The surface covered by the binder is a mostly helical patch near the N terminus of a thioesterase domain-containing protein from Anaerovibrio. The binder is a nanobody of 112 residues. All structures here are models, and every statement about binding is a prediction drawn from the modeled interface rather than a measurement.

Target sequence: MTDSIVNRLTKHLRLFYKENPYVELLHIWVDNVEEGSVTLEMKIDRKHTNFYEMSHGGALMGLADTAMGAACLSHNKKVVTLSFNMSFIKGVPLGEKLIATGHVVHNGSRTMMCECELKNEAGKLFCKASGSFFVIGKLLAESK

Starting nanobody: EVQLVESGGGLVQAGGSLRLSCVASGITVSSDGLAWYRQPPGNERDWVATILDDVLRYADSVKGRFTVSRDNAKNTLYLQMNSLEPEDTATYYCWDADTDIWGQGTLVTVSS

Here is the predicted structure of the unmutated complex.
């Protein structure tokens, strides 16, 4: 039953993020959704960068937090962030296309734990993040 | 070729009602995620309402006053706007999430 539910969740997740001004501001696109794992894309352009043509750490944190939250949404759970940690391993230059893979490592009824990696298309690792999240509701209402 | 065509805009007095239509071609209104946005004069485009399957969502500023619906036989998305206020003055757009296609918009002006 996972493919049909995942397809519905993918459509709803894309709509949910299009409604979000911050996700729109960062130009984040939902690439792939699987149960417990979501891949987002963000191309680094001028608005993400500092004066050295490298991505600001805040934009990278925003992408990773969004990807981990999206992984929670792939389990039909809306969340807010409780904790977030990120290692900035390599600087991300202007023009780089980042692929953020958020995945759930603990799917609890009230709390969730996730990890995220930021890589380019070639698989070069730029950042790794982890976080915990509090469940506040569902993306899709259950049938009666 | 996907097209979305909005209509039903016009001038209305505060407290009045309008129904906007978005006629779709090249997509299926019943299966796609669809949304209404609006762009007030001199401002950025704001989300208004979303429909996909049985899920309806509304911006807080329009909850209780606006209703989104669709007519699958006519492949048409509707926005029923009641209790209109001058702050609702904007160009209204429909958007298809599956194709990322926007309509050309229909102007709604609410006079005091």

Residues are numbered sequentially along each chain, not by an antibody scheme, and belong to the binder unless assigned to the target. Each mutant is made from and compared with the parent, the best design so far. The first parent is the starting nanobody, which the modeling cannot place reliably on the target.

L52I+V55I+W95Y+D98L is predicted to be favorable for binding and becomes the parent. The nanobody now docks, with I52 of CDR2 against target K11, H12 and L15, while I55 makes no lasting contact. In CDR3, Y95 lies on target L15 and K18, and L98 rests on target N7 and K11, its backbone hydrogen-bonding to target R14. Leucine plausibly suits the hydrocarbon stem of a lysine, but no single change can be credited.

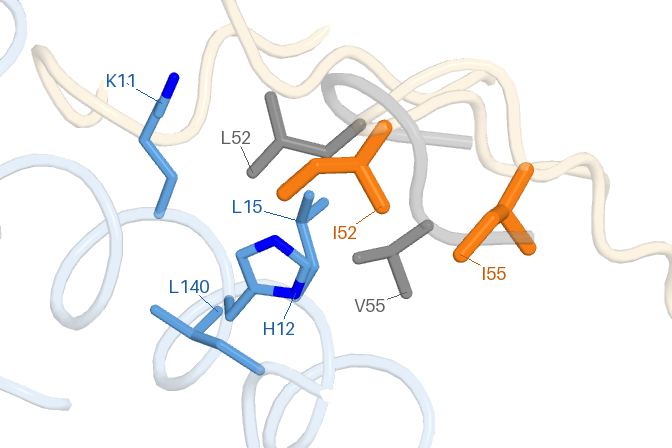
L52I and V55I near target K11, H12, L15 and L140, with old side chains gray, new ones orange and target residues blue. Each close-up shows one of several predicted models, with close polar atoms joined by dashes; the description keeps to bonds found in a majority of the models.

The binder bearing T50N+D53S+D100T is predicted to bind less well than the parent. In CDR2, T50 gives up its hydrogen bond to target E19 and most of its contact with target L15. Serine cannot replace the salt bridge from D53 to target R8, and the hydrogen bond to target H12 also goes. New contacts, from T100 to target R14 and from neighboring residues to target F16, apparently do not compensate.

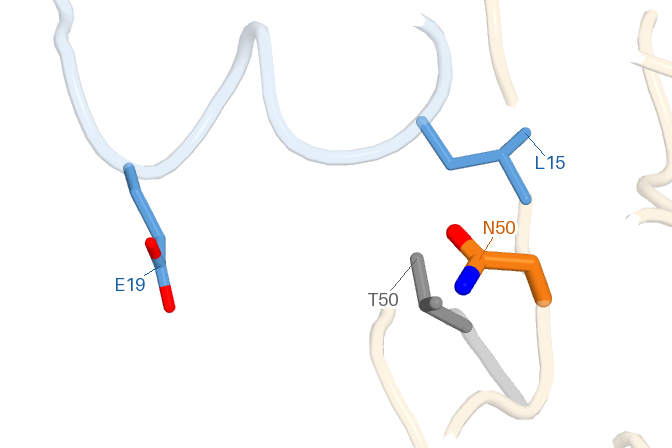
T50N with target L15 and E19.

Consider D32E, which leaves predicted binding about the same and is not kept. Either acid at this CDR1 position only grazes target K11, so the extra methylene has little to alter.

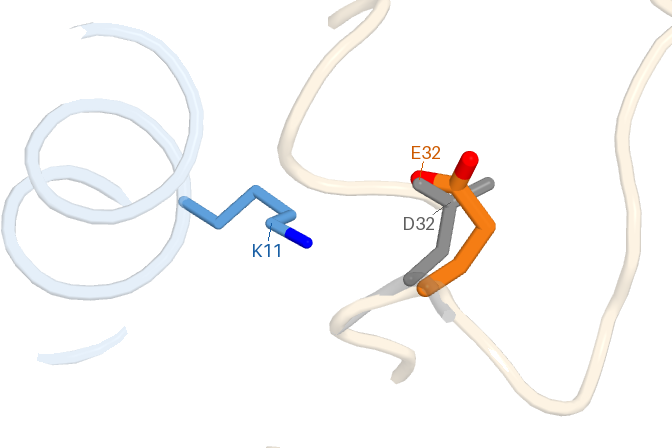
D32E with target K11.

For D32T+L34E+D53N+L98H, the prediction is strongly unfavorable. No reliable complex forms. The mutant removes the charge that pairs D53 with target R8, makes position 98 more polar, and puts an acid at position 34, which probably faces the nanobody's core. Any of these could be responsible.

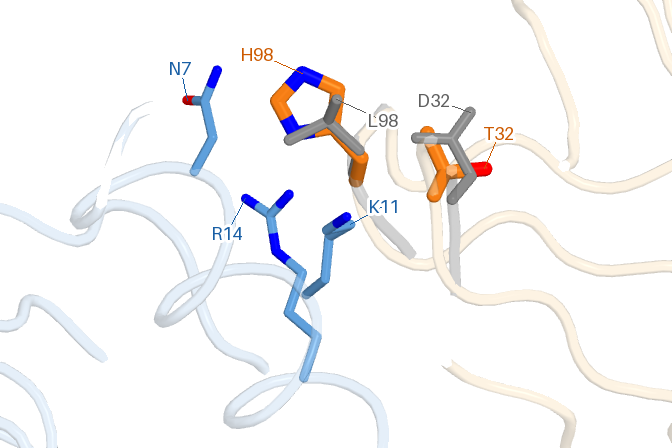
L98H and D32T overlaid on the parent's pose, with target N7, K11 and R14.

The binder bearing L98N is expected to bind far more weakly than the parent. This change alone abolishes reliable docking. Asparagine keeps the backbone that bonds to target R14, so the likely loss is the nonpolar side chain lying against target N7 and K11.

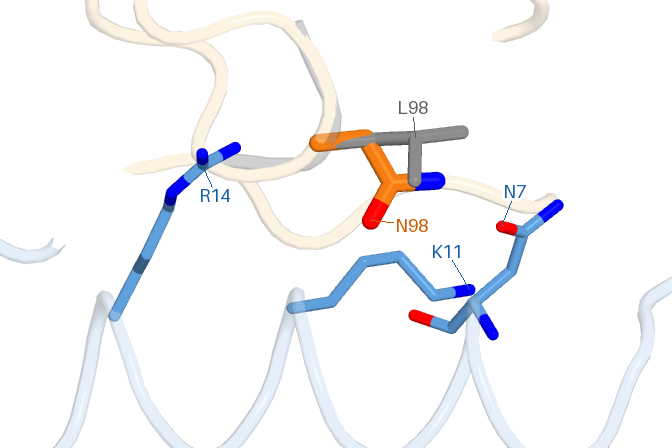
L98N overlaid on the parent's pose, with target N7, K11 and R14.

Turning to G33R, the change badly hurts predicted binding. G33 of CDR1 sits just within reach of target K11 and L15, and with arginine the model finds no dependable placement. A long cationic side chain probably has no room against this helix, which is itself rich in positive charge.

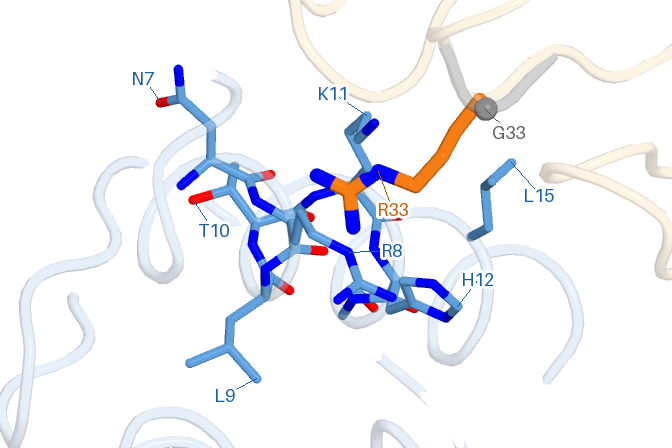
G33R overlaid on the parent's pose, with target residues N7 through H12, L13 and L15.

S31Q+D32V+D53S+R57Y is computed to be highly unfavorable. The mutant has no settled binding mode. It removes the charges that pair D53 with target R8 and R57 of CDR2 with target E19, a plausible cause, although the CDR1 changes beside target K11 may contribute.

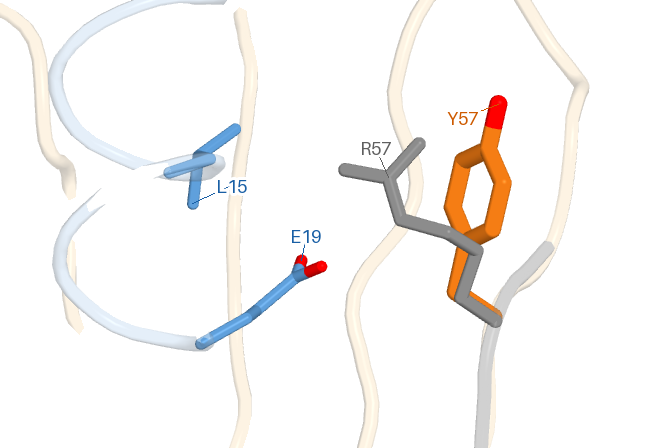
R57Y overlaid on the parent's pose, with target L15 and E19.

With I52L+A97S+D100L, the binder is predicted to hold the target far less well than the parent does. Docking becomes uncertain. In the parent, I52 and A97 of CDR3 both press on target K11 and L15, whereas D100 is peripheral. Altered branching at 52 or a hydroxyl at 97 may disturb that close fit, but the effects cannot be separated.

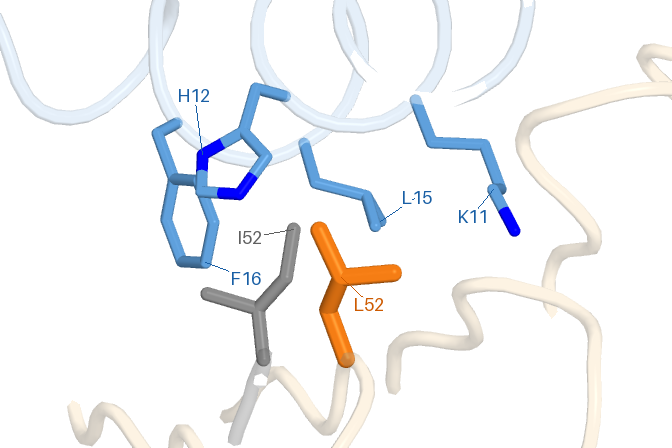
I52L with target K11, H12, L15 and F16.

Next comes S31T, which helps predicted binding and is carried forward. Position 31 itself loses its backbone hydrogen bond to target K11 and makes no steady contact. Elsewhere, D32 gains a salt bridge to target K11, D53 settles against target H12 and L98 reaches target T10, while hydrogen bonds from Y37 to target K18 and from T50 to target E19 lapse. The benefit seems indirect, perhaps a small shift of CDR1.

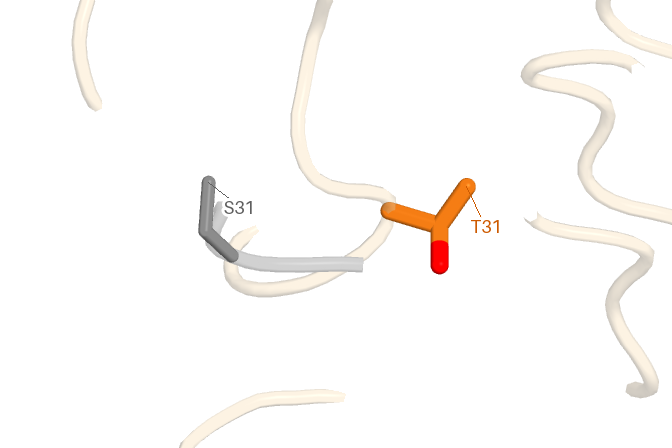
S31T, with the earlier binder overlaid on the new pose and no target residue near enough to be drawn.

D100I has an unfavorable predicted effect. Both side chains lie against target R14, but isoleucine lacks a negative charge to complement this basic edge. The salt bridge from D32 to target K11 and the contact of Y95 with target K18 also disappear, and hydrogen bonds gained by D32 and T50 apparently fall short of replacing them.

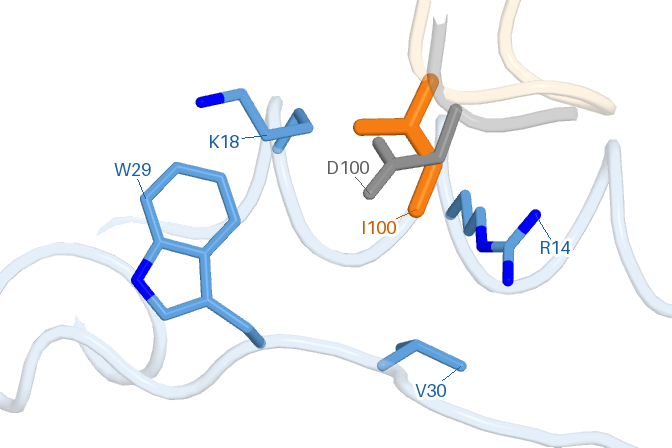
D100I with target R14, K18, W29 and V30.

The binder bearing I52H+R57T+A97Q+D100Q is modeled as binding much worse than the parent. It cannot be docked with confidence. Larger, more polar residues replace I52 and A97 against target K11 and L15, and threonine cannot form the salt bridge from R57 to target E19. Crowding and lost charge pairing are both plausible explanations.

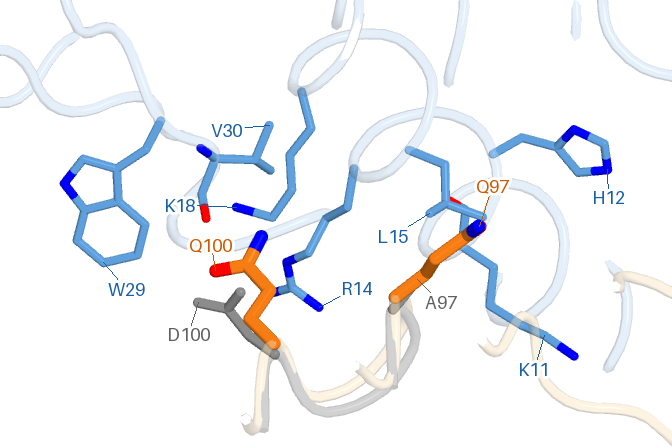
A97Q and D100Q overlaid on the parent's pose, with target K11, H12, R14, L15, K18, W29 and V30.

As for T50S+D53N+Y95I+A97S, it sharply weakens predicted binding. No trustworthy complex emerges. T50, Y95 and A97 all touch target L15 in the parent, and their replacements are smaller or more polar, which may leave that leucine poorly covered. D53N also removes the charge facing target R8.

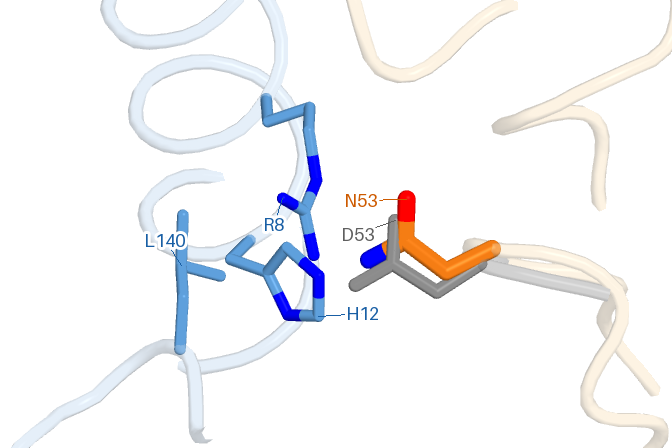
D53N overlaid on the parent's pose, with target R8, H12 and L140.

T31S+Y95W+L98D is very unfavorable by prediction. All three positions revert to their starting residues, and reliable docking is lost. Given the result for L98N, the likeliest cause is an aspartate where leucine covered target N7, T10 and K11, so this mutant says little about W95.

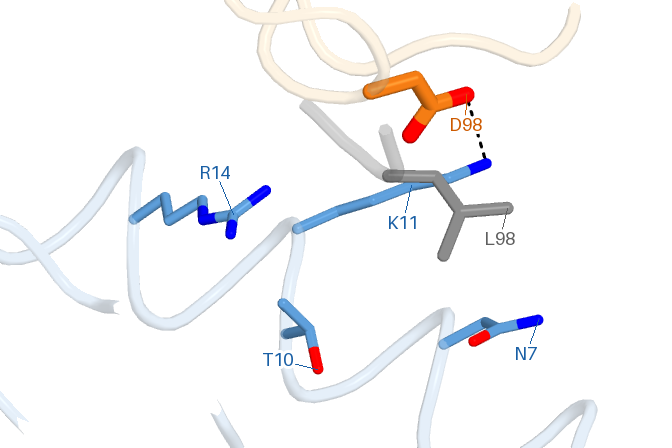
L98D with target N7, T10, K11 and R14.

The binder bearing D32E+D53E+Y95W is predicted to bind far better than the parent and replaces it. W95 keeps the contacts with target L15 and K18 and extends to target R14 and to W29, on a neighboring strand. E53 preserves the salt bridge to target R8 and the hydrogen bond to target H12, whereas E32 only brushes target K11. The T31 backbone now bonds to target K11, T50 bonds again to target E19, and D100 moves from target R14 to W29. The broader indole ring is an attractive explanation, but Y95W is not tested alone.

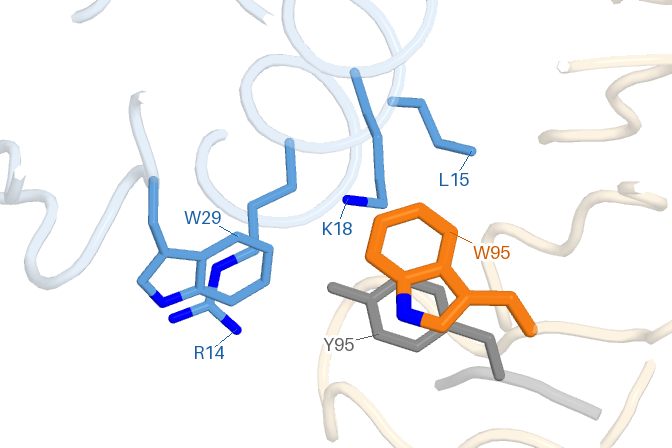
Y95W with target R14, L15, K18 and W29.

Now take I55Q, which greatly hurts predicted binding. I55 of CDR2 merely skims target H12, and glutamine skims target A141 instead, so local contacts do not explain the size of the loss. In CDR3, W95 and D100 leave target W29 and L98 loses its backbone bond to target R14, though D100 gains a salt bridge there. The whole nanobody may sit differently.

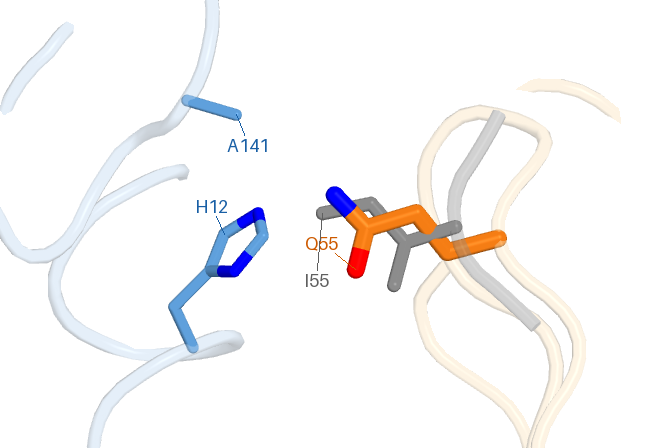
I55Q with target H12 and A141.

The predicted effect of I52L+E53N+D100E is strongly unfavorable. L52 keeps the contacts of isoleucine and adds target F16, and E100 trades target W29 for a salt bridge to target R14. N53, however, engages neither target R8 nor H12, while T50 and framework W47 release target E19 and Y37 releases target K18. Losing the acid at 53 is a likely contributor, as every mutant lacking it fares worse, though always alongside other changes.

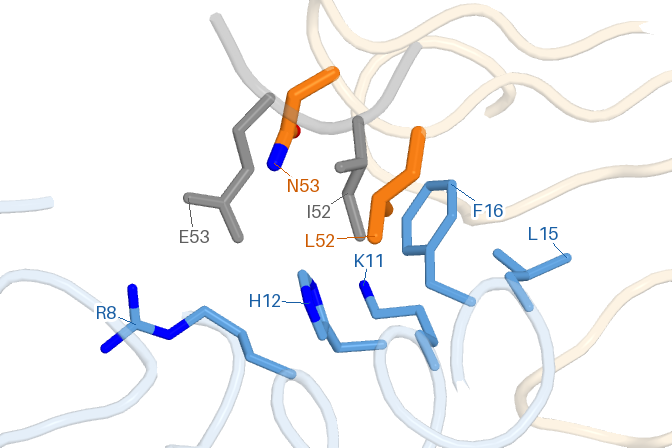
I52L and E53N with target R8, K11, H12, L15 and F16.

The binder bearing T31D+E53Q+R57N+A97K is expected to bind far worse than the parent. Its placement on the target is unresolved. Neutral amides cannot sustain the salt bridges to target R8 and E19, and lysine brings bulk and positive charge to where A97 fits beside target R14 and L15. The individual costs are unknown.

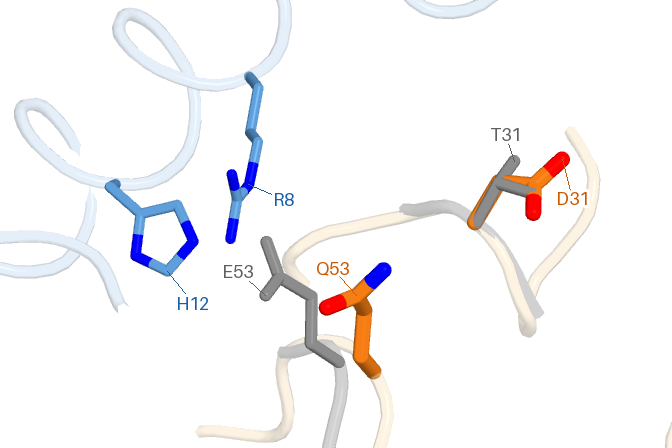
E53Q and T31D overlaid on the parent's pose, with target R8 and H12.

The best design overall is therefore the D32E+D53E+Y95W mutant, which has a confidently modeled interface and is predicted to bind far better than the starting nanobody. Its net changes are S31T+D32E+L52I+D53E+V55I+D98L, with position 95 back at tryptophan.

Final nanobody: EVQLVESGGGLVQAGGSLRLSCVASGITVSTEGLAWYRQPPGNERDWVATIIEDILRYADSVKGRFTVSRDNAKNTLYLQMNSLEPEDTATYYCWDALTDIWGQGTLVTVSS

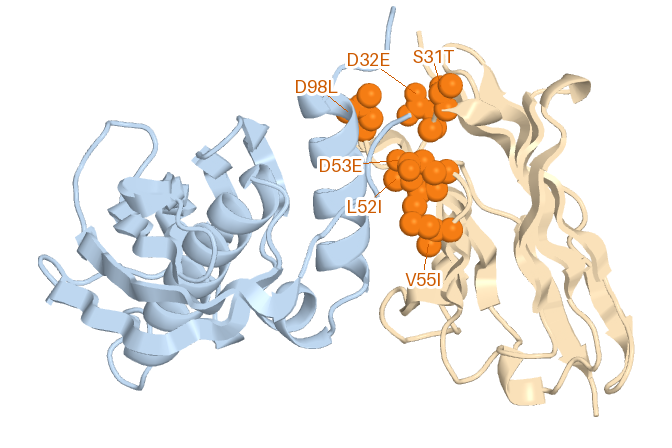
The final complex, with the target pale blue, the binder pale orange and side chains that differ from the start as orange spheres.

For this target, the predictions favor a close nonpolar fit along the helix, flanked by complementary charges. I52 and a small A97 cover the area around target L15, L98 lies over target N7, T10 and K11, and W95 spans target R14, L15, K18 and W29. An acid at 53 pairs with target R8 and H12, R57 and T50 meet target E19, and framework Y37, W47 and W102 support the edge at target K18 and E19. Single changes give the firmest evidence, favoring leucine over asparagine at 98, glycine over arginine at 33, isoleucine over glutamine at 55, aspartate over isoleucine at 100 and threonine over serine at 31, with either acid tolerated at 32. The predictions argue against polar residues at 98, bulk at 33 and, less certainly, bulk at 97 or loss of charge at 53 and 57.